Designing an antibody Fv against a Brachyspira PepSY-like protein

This site on a PepSY-like domain-containing protein from Brachyspira poses a mixed chemical problem. Its strands and loops set aromatic and aliphatic side chains among acids and bases, so a binder has to cover nonpolar surface while leaving the neighboring charges either paired or in water.

The target sequence is: LEVSYSQIYPSVQIWKVERDDGKFEVKLSNGAKIDFLYNGDWHSIDGEYNAVPFSALPANIASTIRNTYPQAAVIDVEKEWGNYKVKLNNFMELFISANGQLRGQKFDD

The starting Fv is: VH: EVQLVESGPGLVKPSETLSLTCTVSRFSISYTLYTWIRQPPGKGLEWIGGIDYARKTYYSSWAKSRVTISVDTSKNQFSLKLSSVTAADTAVYYCARALTYGGWEPRAIDLWGQGTLVTVSS VL: DIQMTQSPSSLSASVGDRVTITCQSIKSDDSLDVGWYQQKPGKAPKLLIYEVSSLQSGVPSRFSGSGSGTDFTLTISSLQPEDFATYYCAGIDYTEKSWTFGQGTKVEIK

Modelled complex:
């Protein structure tokens, strides 16, 4: 079953879908890009000029981001080696475990 | 049954590149993390690196400068290249599959190939 | 990469003995996960224990894992002749994105 991109970004339309080795990339009318695996789970969300809504993330992940930087917006998120790798509009990159623990952060020039 | 089989030359000259391929049967390579481990004769296991479902690669500290891991989904294979080999790179090389949660959270190495000996000799 | 120090390097025991192998890391946080592997001569390693204490399917219940922080233990409650092998711990480091094996423990049957 395909996962609805509209659960992440309401009121957008698909501009393009590209198949890529084991996944597919959906480019949306607001400019955002979402990589989905063939099972329908998202792998990465690139907001481009849009925030990635906190509702697209598990509640514990969203809570860790807000507790760490209450004023920042998420611009990119990717699942990698047991972490949610989260890029913020304040140029910080967070590494958060699946259970919501902040493992590390760095400044992303 | 899912199987992993290593293939490649068993003899490599010093300073050349060691190149191995792992063929995965009865399971799509696209859905989890695959890895290479080596074992010098009479010694312990040493993790080399791996490649995940999203084609990101991960390497041990010693491997980063010399190792490339890649995948060919049309052949259901993943590969190891190790450059500038010396006698210290003589080992049995294993390809393996990781047990993961969601394809991206590795937990264990649950399926191993039989291993192939690669000897580095003049 | 984390360092996993395994002890003892070898041991001898009789059938029926309780055998304990330890593995220690210099890193203690929630980023470390530990598994245990068995390797018989000429064979590939076999997964016994993952997530510190979870028994892999098909592994006899005489094997158990425990530990927390920096110290982890594999226990064989009643050693059998087929348990003659070398045992490895392995740590997954989620922050460095790596696996590291211990040096191994050879178990010999008297």
């Amino acid at each position: 079953l395909e996962v609805s991109y509209s659960q992440i970004y309401p009121s957008v339309q698909i501009w393009k879908v590209e198949r890529d080795d084991g996944k597919f990339e959906v480019k949306l009318s607001n400019g955002a890009k979402i990589d989905f695996l063939y099972n329908g789970d998202w792998h990465s969300i690139d907001g481009e000029y849009n925030a990635v809504p906190f509702s697209a993330l598990p509640a514990n992940i969203a809570s860790t981001i807000r507790n760490t930087y209450p004023q920042a917006a998420v611009i990119d998120v990717e699942k990698e080696w047991g972490n949610y790798k989260v890029k913020l509009n304040n140029f910080m990159e967070l590494f958060i475990s699946a259970n919501g623990q902040l493992r590390g952060q760095k400044f992303d020039d | 049954e899912v199987q992993l089989v290593e293939s490649g030359p068993g003899l490599v000259k010093p300073s050349e590149t060691l190149s191995l391929t792992c063929t995965v049967s009865r399971f799509s390579i696209s859905y989890t993390l695959y890895t290479w481990i080596r074992q010098p004769p009479g010694k312990g296991l040493e993790w080399i690196g791996g490649i995940d479902y999203a084609r990101k690669t991960y390497y041990s500290s010693w491997a980063k400068s010399r190792v490339t891991i890649s995948v060919d989904t049309s052949k259901n294979q993943f590969s190891l290249k190790l450059s500038s080999v010396t006698a210290a790179d003589t080992a049995v090389y294993y390809c393996a599959r990781a047990l993961t949660y969601g394809g991206w959270e590795p937990r264990a190495i649950d399926l191993w190939g039989q291993g192939t000996l690669v000897t580095v000799s003049s | 990469d984390i360092q996993m120090t395994q002890s003892p390097s070898s041991l001898s025991a009789s059938v029926g003995d309780r055998v304990t192998i330890t593995c220690q890391s210099i890193k203690s946080d929630d980023s470390l996960d530990v598994g245990w592997y068995q390797q018989k001569p000429g064979k590939a390693p076999k997964l016994l224990i993952y997530e510190v204490s979870s028994l892999q399917s098909g592994v006899p219940s005489r094997f158990s894992g425990s530990g927390s922080g920096t110290d982890f233990t594999l226990t064989i409650s009643s050693l059998q002749p087929e348990d003659f092998a070398t045992y490895y711990c392995a740590g997954i480091d989620y922050t460095e994105k790596s696996w590291t094996f211990g040096q191994g423990t050879k178990v010999e049957i008297k």

HC and LC mark the binder's heavy and light chains, and numbering is sequential along each chain, without an antibody scheme. All structures and changes in binding described here are predicted, and none is measured. Each trial makes a substitution in the reference, the best design so far, and is judged against it.

Let's begin with HC Glu105Val. It is predicted to hurt binding badly. In the reference, this CDR-H3 glutamate rests against Gly82 in a target loop, whereas the valine variant has no reliable placement on the target. Losing the charge or introducing a branch next to the backbone may disturb CDR-H3, but the glycine contact alone hardly explains so large an effect.

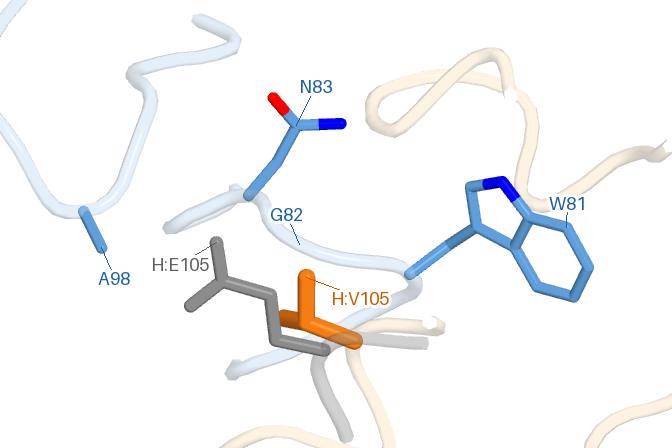
HC Glu105Val is overlaid on the reference pose, with the old side chain gray, the new one orange, and target Trp81, Gly82, Asn83 and Ala98 blue. Dashes in these pictures mark polar contacts in a single prediction; the discussion ignores those that don't recur across predictions.

Here is how the HC Tyr53Trp variant fares: its modelled binding is far worse. The CDR-H2 tyrosine lies against target Leu37 and His43 and hydrogen-bonds to the histidine. With tryptophan, no convincing complex emerges. The larger ring system probably fits poorly against these strand residues.

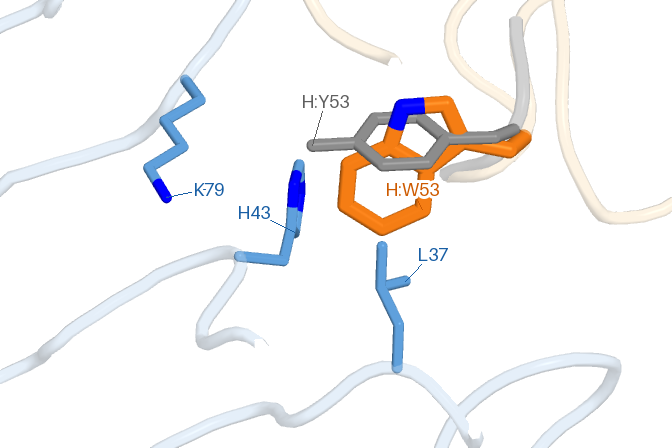
HC Tyr53Trp is overlaid on the reference pose beside target Leu37, His43 and Lys79.

Were the binder to take on HC Ala54Pro, the expected result would be a large loss of binding. The alanine also touches target His43, and with proline the binding mode becomes uncertain. Proline removes a backbone NH and restricts the backbone's angles, which may be incompatible with the shape CDR-H2 adopts here.

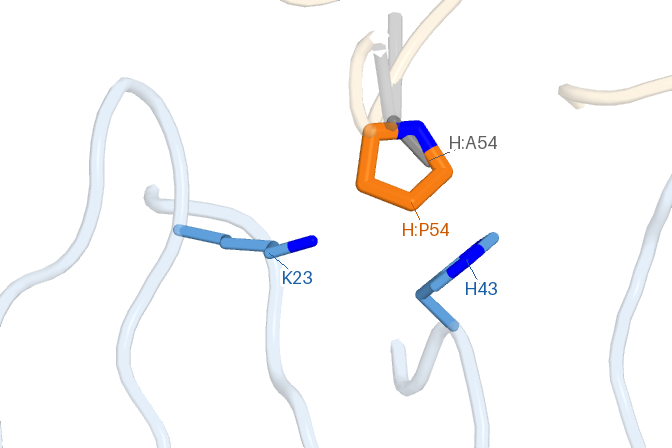
HC Ala54Pro is overlaid on the reference pose near target Lys23 and His43.

Let's talk about HC Tyr31Asp. It is predicted to help binding, and the variant becomes the reference. The CDR-H1 tyrosine only grazes target Tyr38, and the aspartate makes no persistent contact with the target. Trading an underused ring for a small, well-solvated group may suit the rim of the interface, though the contacts at this position do not explain the gain.

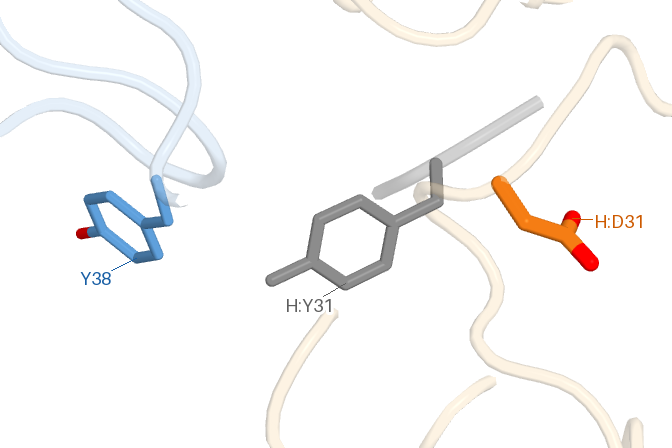
HC Tyr31Asp is shown with target Tyr38.

For the LC Trp99Ala variant, the prediction is much weaker binding. This CDR-L3 tryptophan is part of a cluster around target Trp81, along with HC Leu33, HC Trp47 and others. The alanine variant cannot be placed with confidence. A methyl group presumably leaves a gap where the indole helped enclose the target's ring.

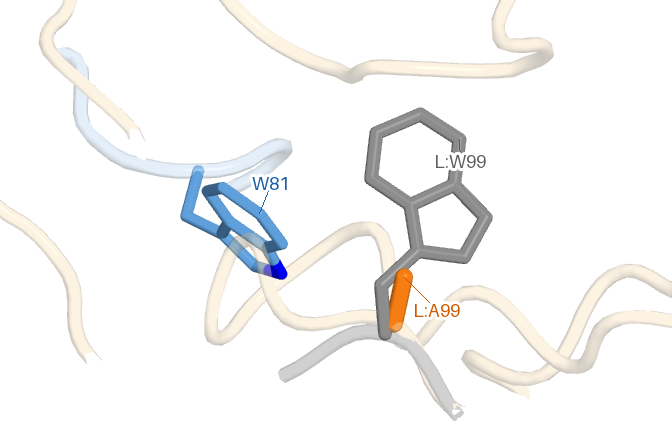
LC Trp99Ala is overlaid on the reference pose next to target Trp81.

Were the binder to carry LC Ile92Ala, predicted binding would fall. In the reference, this CDR-L3 isoleucine also touches target Trp81, while alanine keeps no steady hold on the target. Elsewhere, target Asp21 gains packing from HC Arg55 but loses its hydrogen bond to HC Thr73. The simplest reading is again a loss of nonpolar cover around the target's tryptophan.

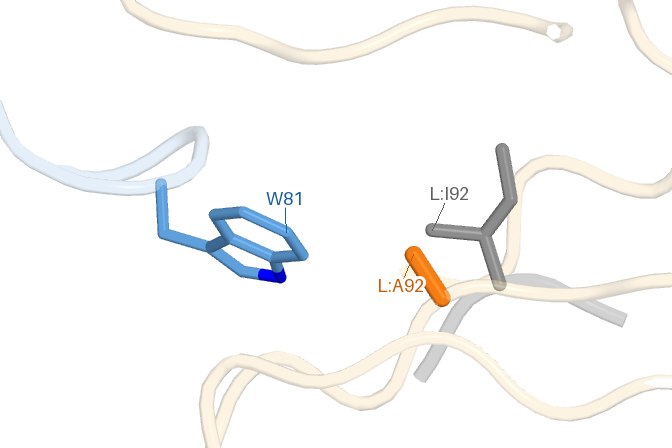
LC Ile92Ala is shown with target Trp81.

Now consider HC Tyr58Val. It hurts modelled binding. The CDR-H2 tyrosine spans target Glu80 and Trp81, but valine reaches only the tryptophan. HC Lys56 also stops packing against target Glu80, and the same exchange of contacts occurs at target Asp21. Being hydrophobic seems insufficient here without the ring's reach.

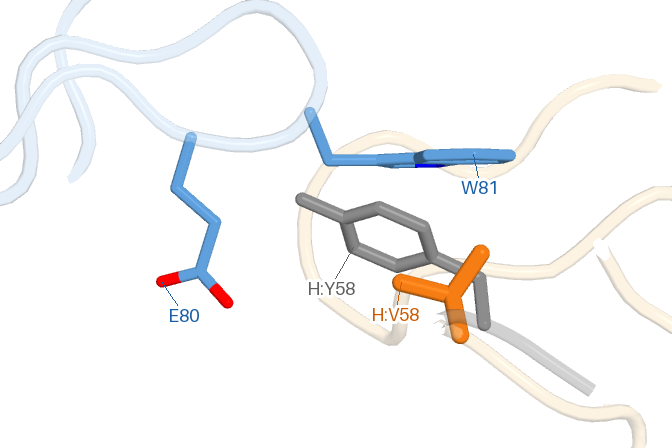
HC Tyr58Val is shown with target Glu80 and Trp81.

As for the HC Tyr58Arg variant, it is computed to bind far worse. Arginine has length and could in principle pair with target Glu80, yet no dependable arrangement replaces the tyrosine's contacts with that residue and Trp81. Taken with valine, this suggests that the position needs a broad aromatic face. Another positive charge near HC Lys56 may add to the cost.

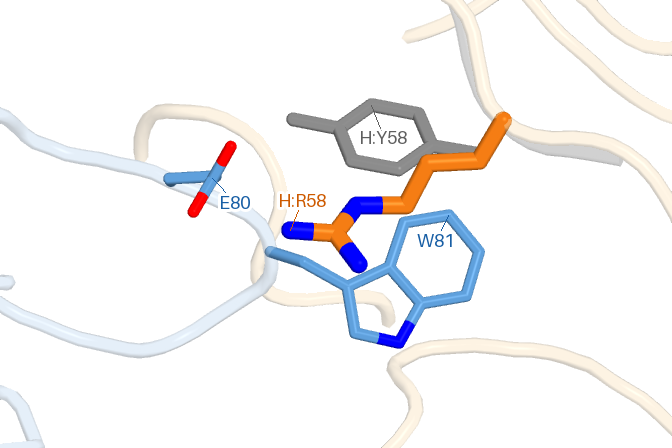
HC Tyr58Arg is overlaid on the reference pose beside target Glu80 and Trp81.

Were we to introduce LC Tyr94Asn, the predicted result would be a steep drop in binding. This CDR-L3 tyrosine lies across target Trp81, Gly82 and Arg103 and has a backbone hydrogen bond with target Asn83. The variant settles into no trustworthy pose. Asparagine could still support a backbone bond, so the missing ring surface is the likelier cause.

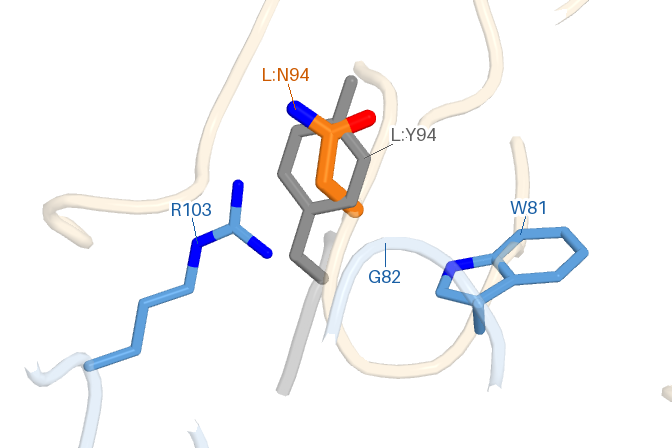
LC Tyr94Asn is overlaid on the reference pose with target Trp81, Gly82 and Arg103.

Let's turn to HC Tyr53Gln. It improves predicted binding and joins HC Tyr31Asp in the reference. Going into this trial, the tyrosine touches only target Leu37, its initial contacts with His43 having already gone. Glutamine keeps the leucine contact. HC Arg55 gains packing against target Asp21, but it does so in some poorer variants too. Given the tryptophan result, a slimmer, flexible polar side chain may simply fit this strand surface more easily.

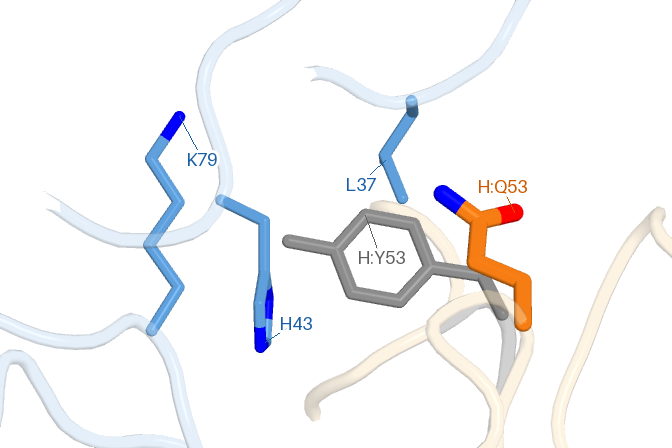
HC Tyr53Gln is shown with target Leu37, His43 and Lys79.

Here is the prediction for the LC Tyr94Lys variant: it binds far worse. The tyrosine still covers target Trp81, Gly82 and Arg103 in the reference, and with lysine the complex is poorly defined. Repulsion from the target's arginine could contribute, but neutral asparagine also fares badly, which points to loss of the ring as the shared problem.

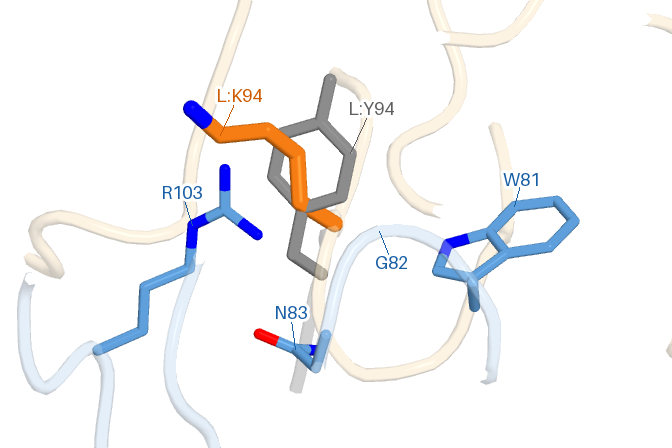
LC Tyr94Lys is overlaid on the reference pose with target Trp81, Gly82, Asn83 and Arg103.

Give the binder LC Thr95Leu, and the computed result is better binding, so the substitution is carried into the reference. Threonine and leucine at this CDR-L3 position touch the same strand residues, target Phe95 and Arg103. The gain probably lies in the quality of the packing, since leucine offers more hydrocarbon to the phenyl ring and the arginine's aliphatic stem.

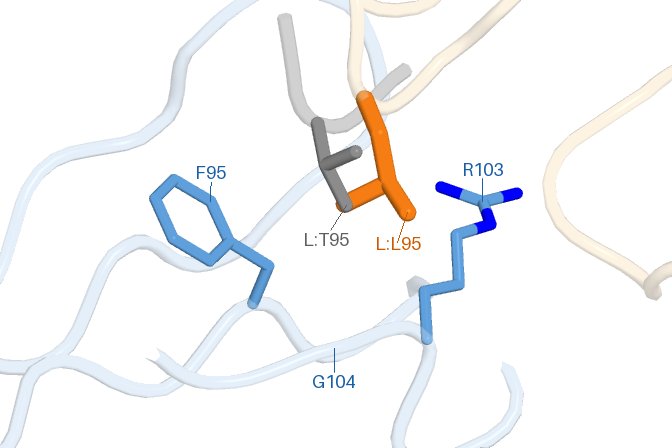
LC Thr95Leu is shown with target Phe95, Arg103 and Gly104.

Let's look at HC Trp104Glu. It is predicted to weaken binding severely. This CDR-H3 tryptophan lies along target Lys79, Glu80, Gly82, Asn83 and Tyr84, and its main chain hydrogen-bonds to that of target Trp81 and Gly82. Glutamate keeps the Trp81 bond and finds a new one to target His43, but gives up the packing and the Gly82 bond. HC Lys56 also loses its packing against target Glu80. Even with HC Arg107 no longer close to the like charge of target Arg103, a polar contact seems a poor replacement for the indole.

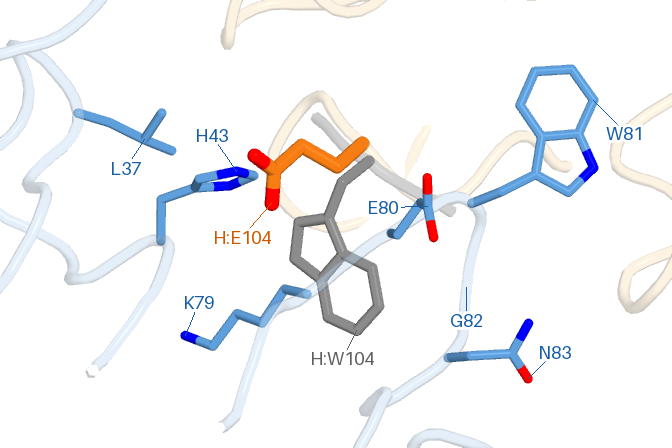
HC Trp104Glu is shown with target Leu37, His43 and the stretch from Lys79 to Asn83.

With the HC Pro106Val variant, modelled binding is about the same, and the reference keeps proline. Either residue at this CDR-H3 position touches target Trp81. In the variant, HC Glu105 picks up target Ala98 and LC Leu95 picks up target Gly104, while HC Trp104 loses its contact with target Glu80 and its main-chain bond to Trp81. These shifts plausibly cancel.

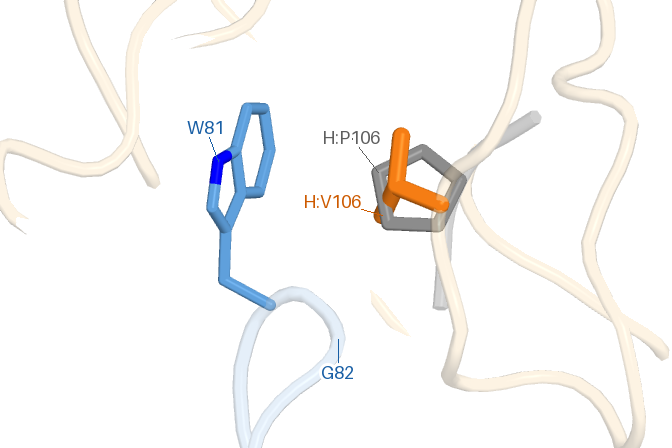
HC Pro106Val is shown with target Trp81 and Gly82.

The best design overall combines HC Tyr31Asp/Tyr53Gln with LC Thr95Leu. It is predicted to bind far better than the starting Fv, and its interface is modelled with confidence.

Its sequence is: VH: EVQLVESGPGLVKPSETLSLTCTVSRFSISDTLYTWIRQPPGKGLEWIGGIDQARKTYYSSWAKSRVTISVDTSKNQFSLKLSSVTAADTAVYYCARALTYGGWEPRAIDLWGQGTLVTVSS VL: DIQMTQSPSSLSASVGDRVTITCQSIKSDDSLDVGWYQQKPGKAPKLLIYEVSSLQSGVPSRFSGSGSGTDFTLTISSLQPEDFATYYCAGIDYLEKSWTFGQGTKVEIK

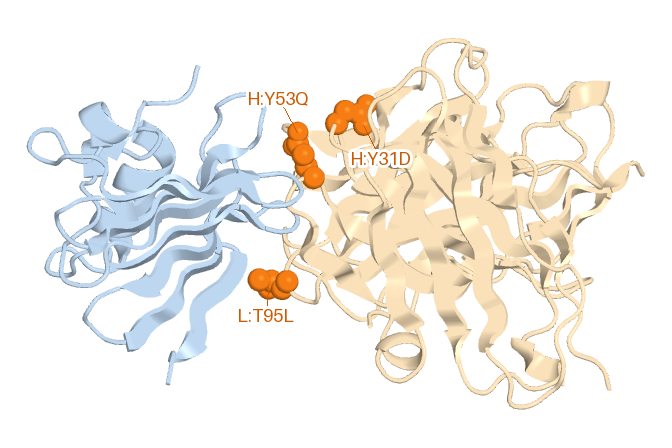
The whole final complex shows the target in pale blue and the binder in pale orange, with HC Tyr31Asp/Tyr53Gln and LC Thr95Leu as orange spheres.

What the predictions favor above all is a binder that wraps target Trp81 and the residues flanking it. That calls for aromatic side chains at HC Tyr58, HC Trp104, LC Tyr94 and LC Trp99, aliphatic bulk at LC Ile92, and proline or valine at HC 106. Around this core, modelled salt bridges join HC Arg55 to target Asp21, HC Lys56 to target Glu78 and Glu80, and LC Lys97 to target Glu80, although no trial tests them directly.

The predicted gains lie toward the edges: a small acidic residue at HC 31, a slender polar one at HC 53, and leucine at LC 95 against target Phe95. The predictions argue against replacing the core rings with small or charged side chains, enlarging HC 53 to tryptophan, putting proline in place of HC Ala54, or exchanging HC Glu105 for valine.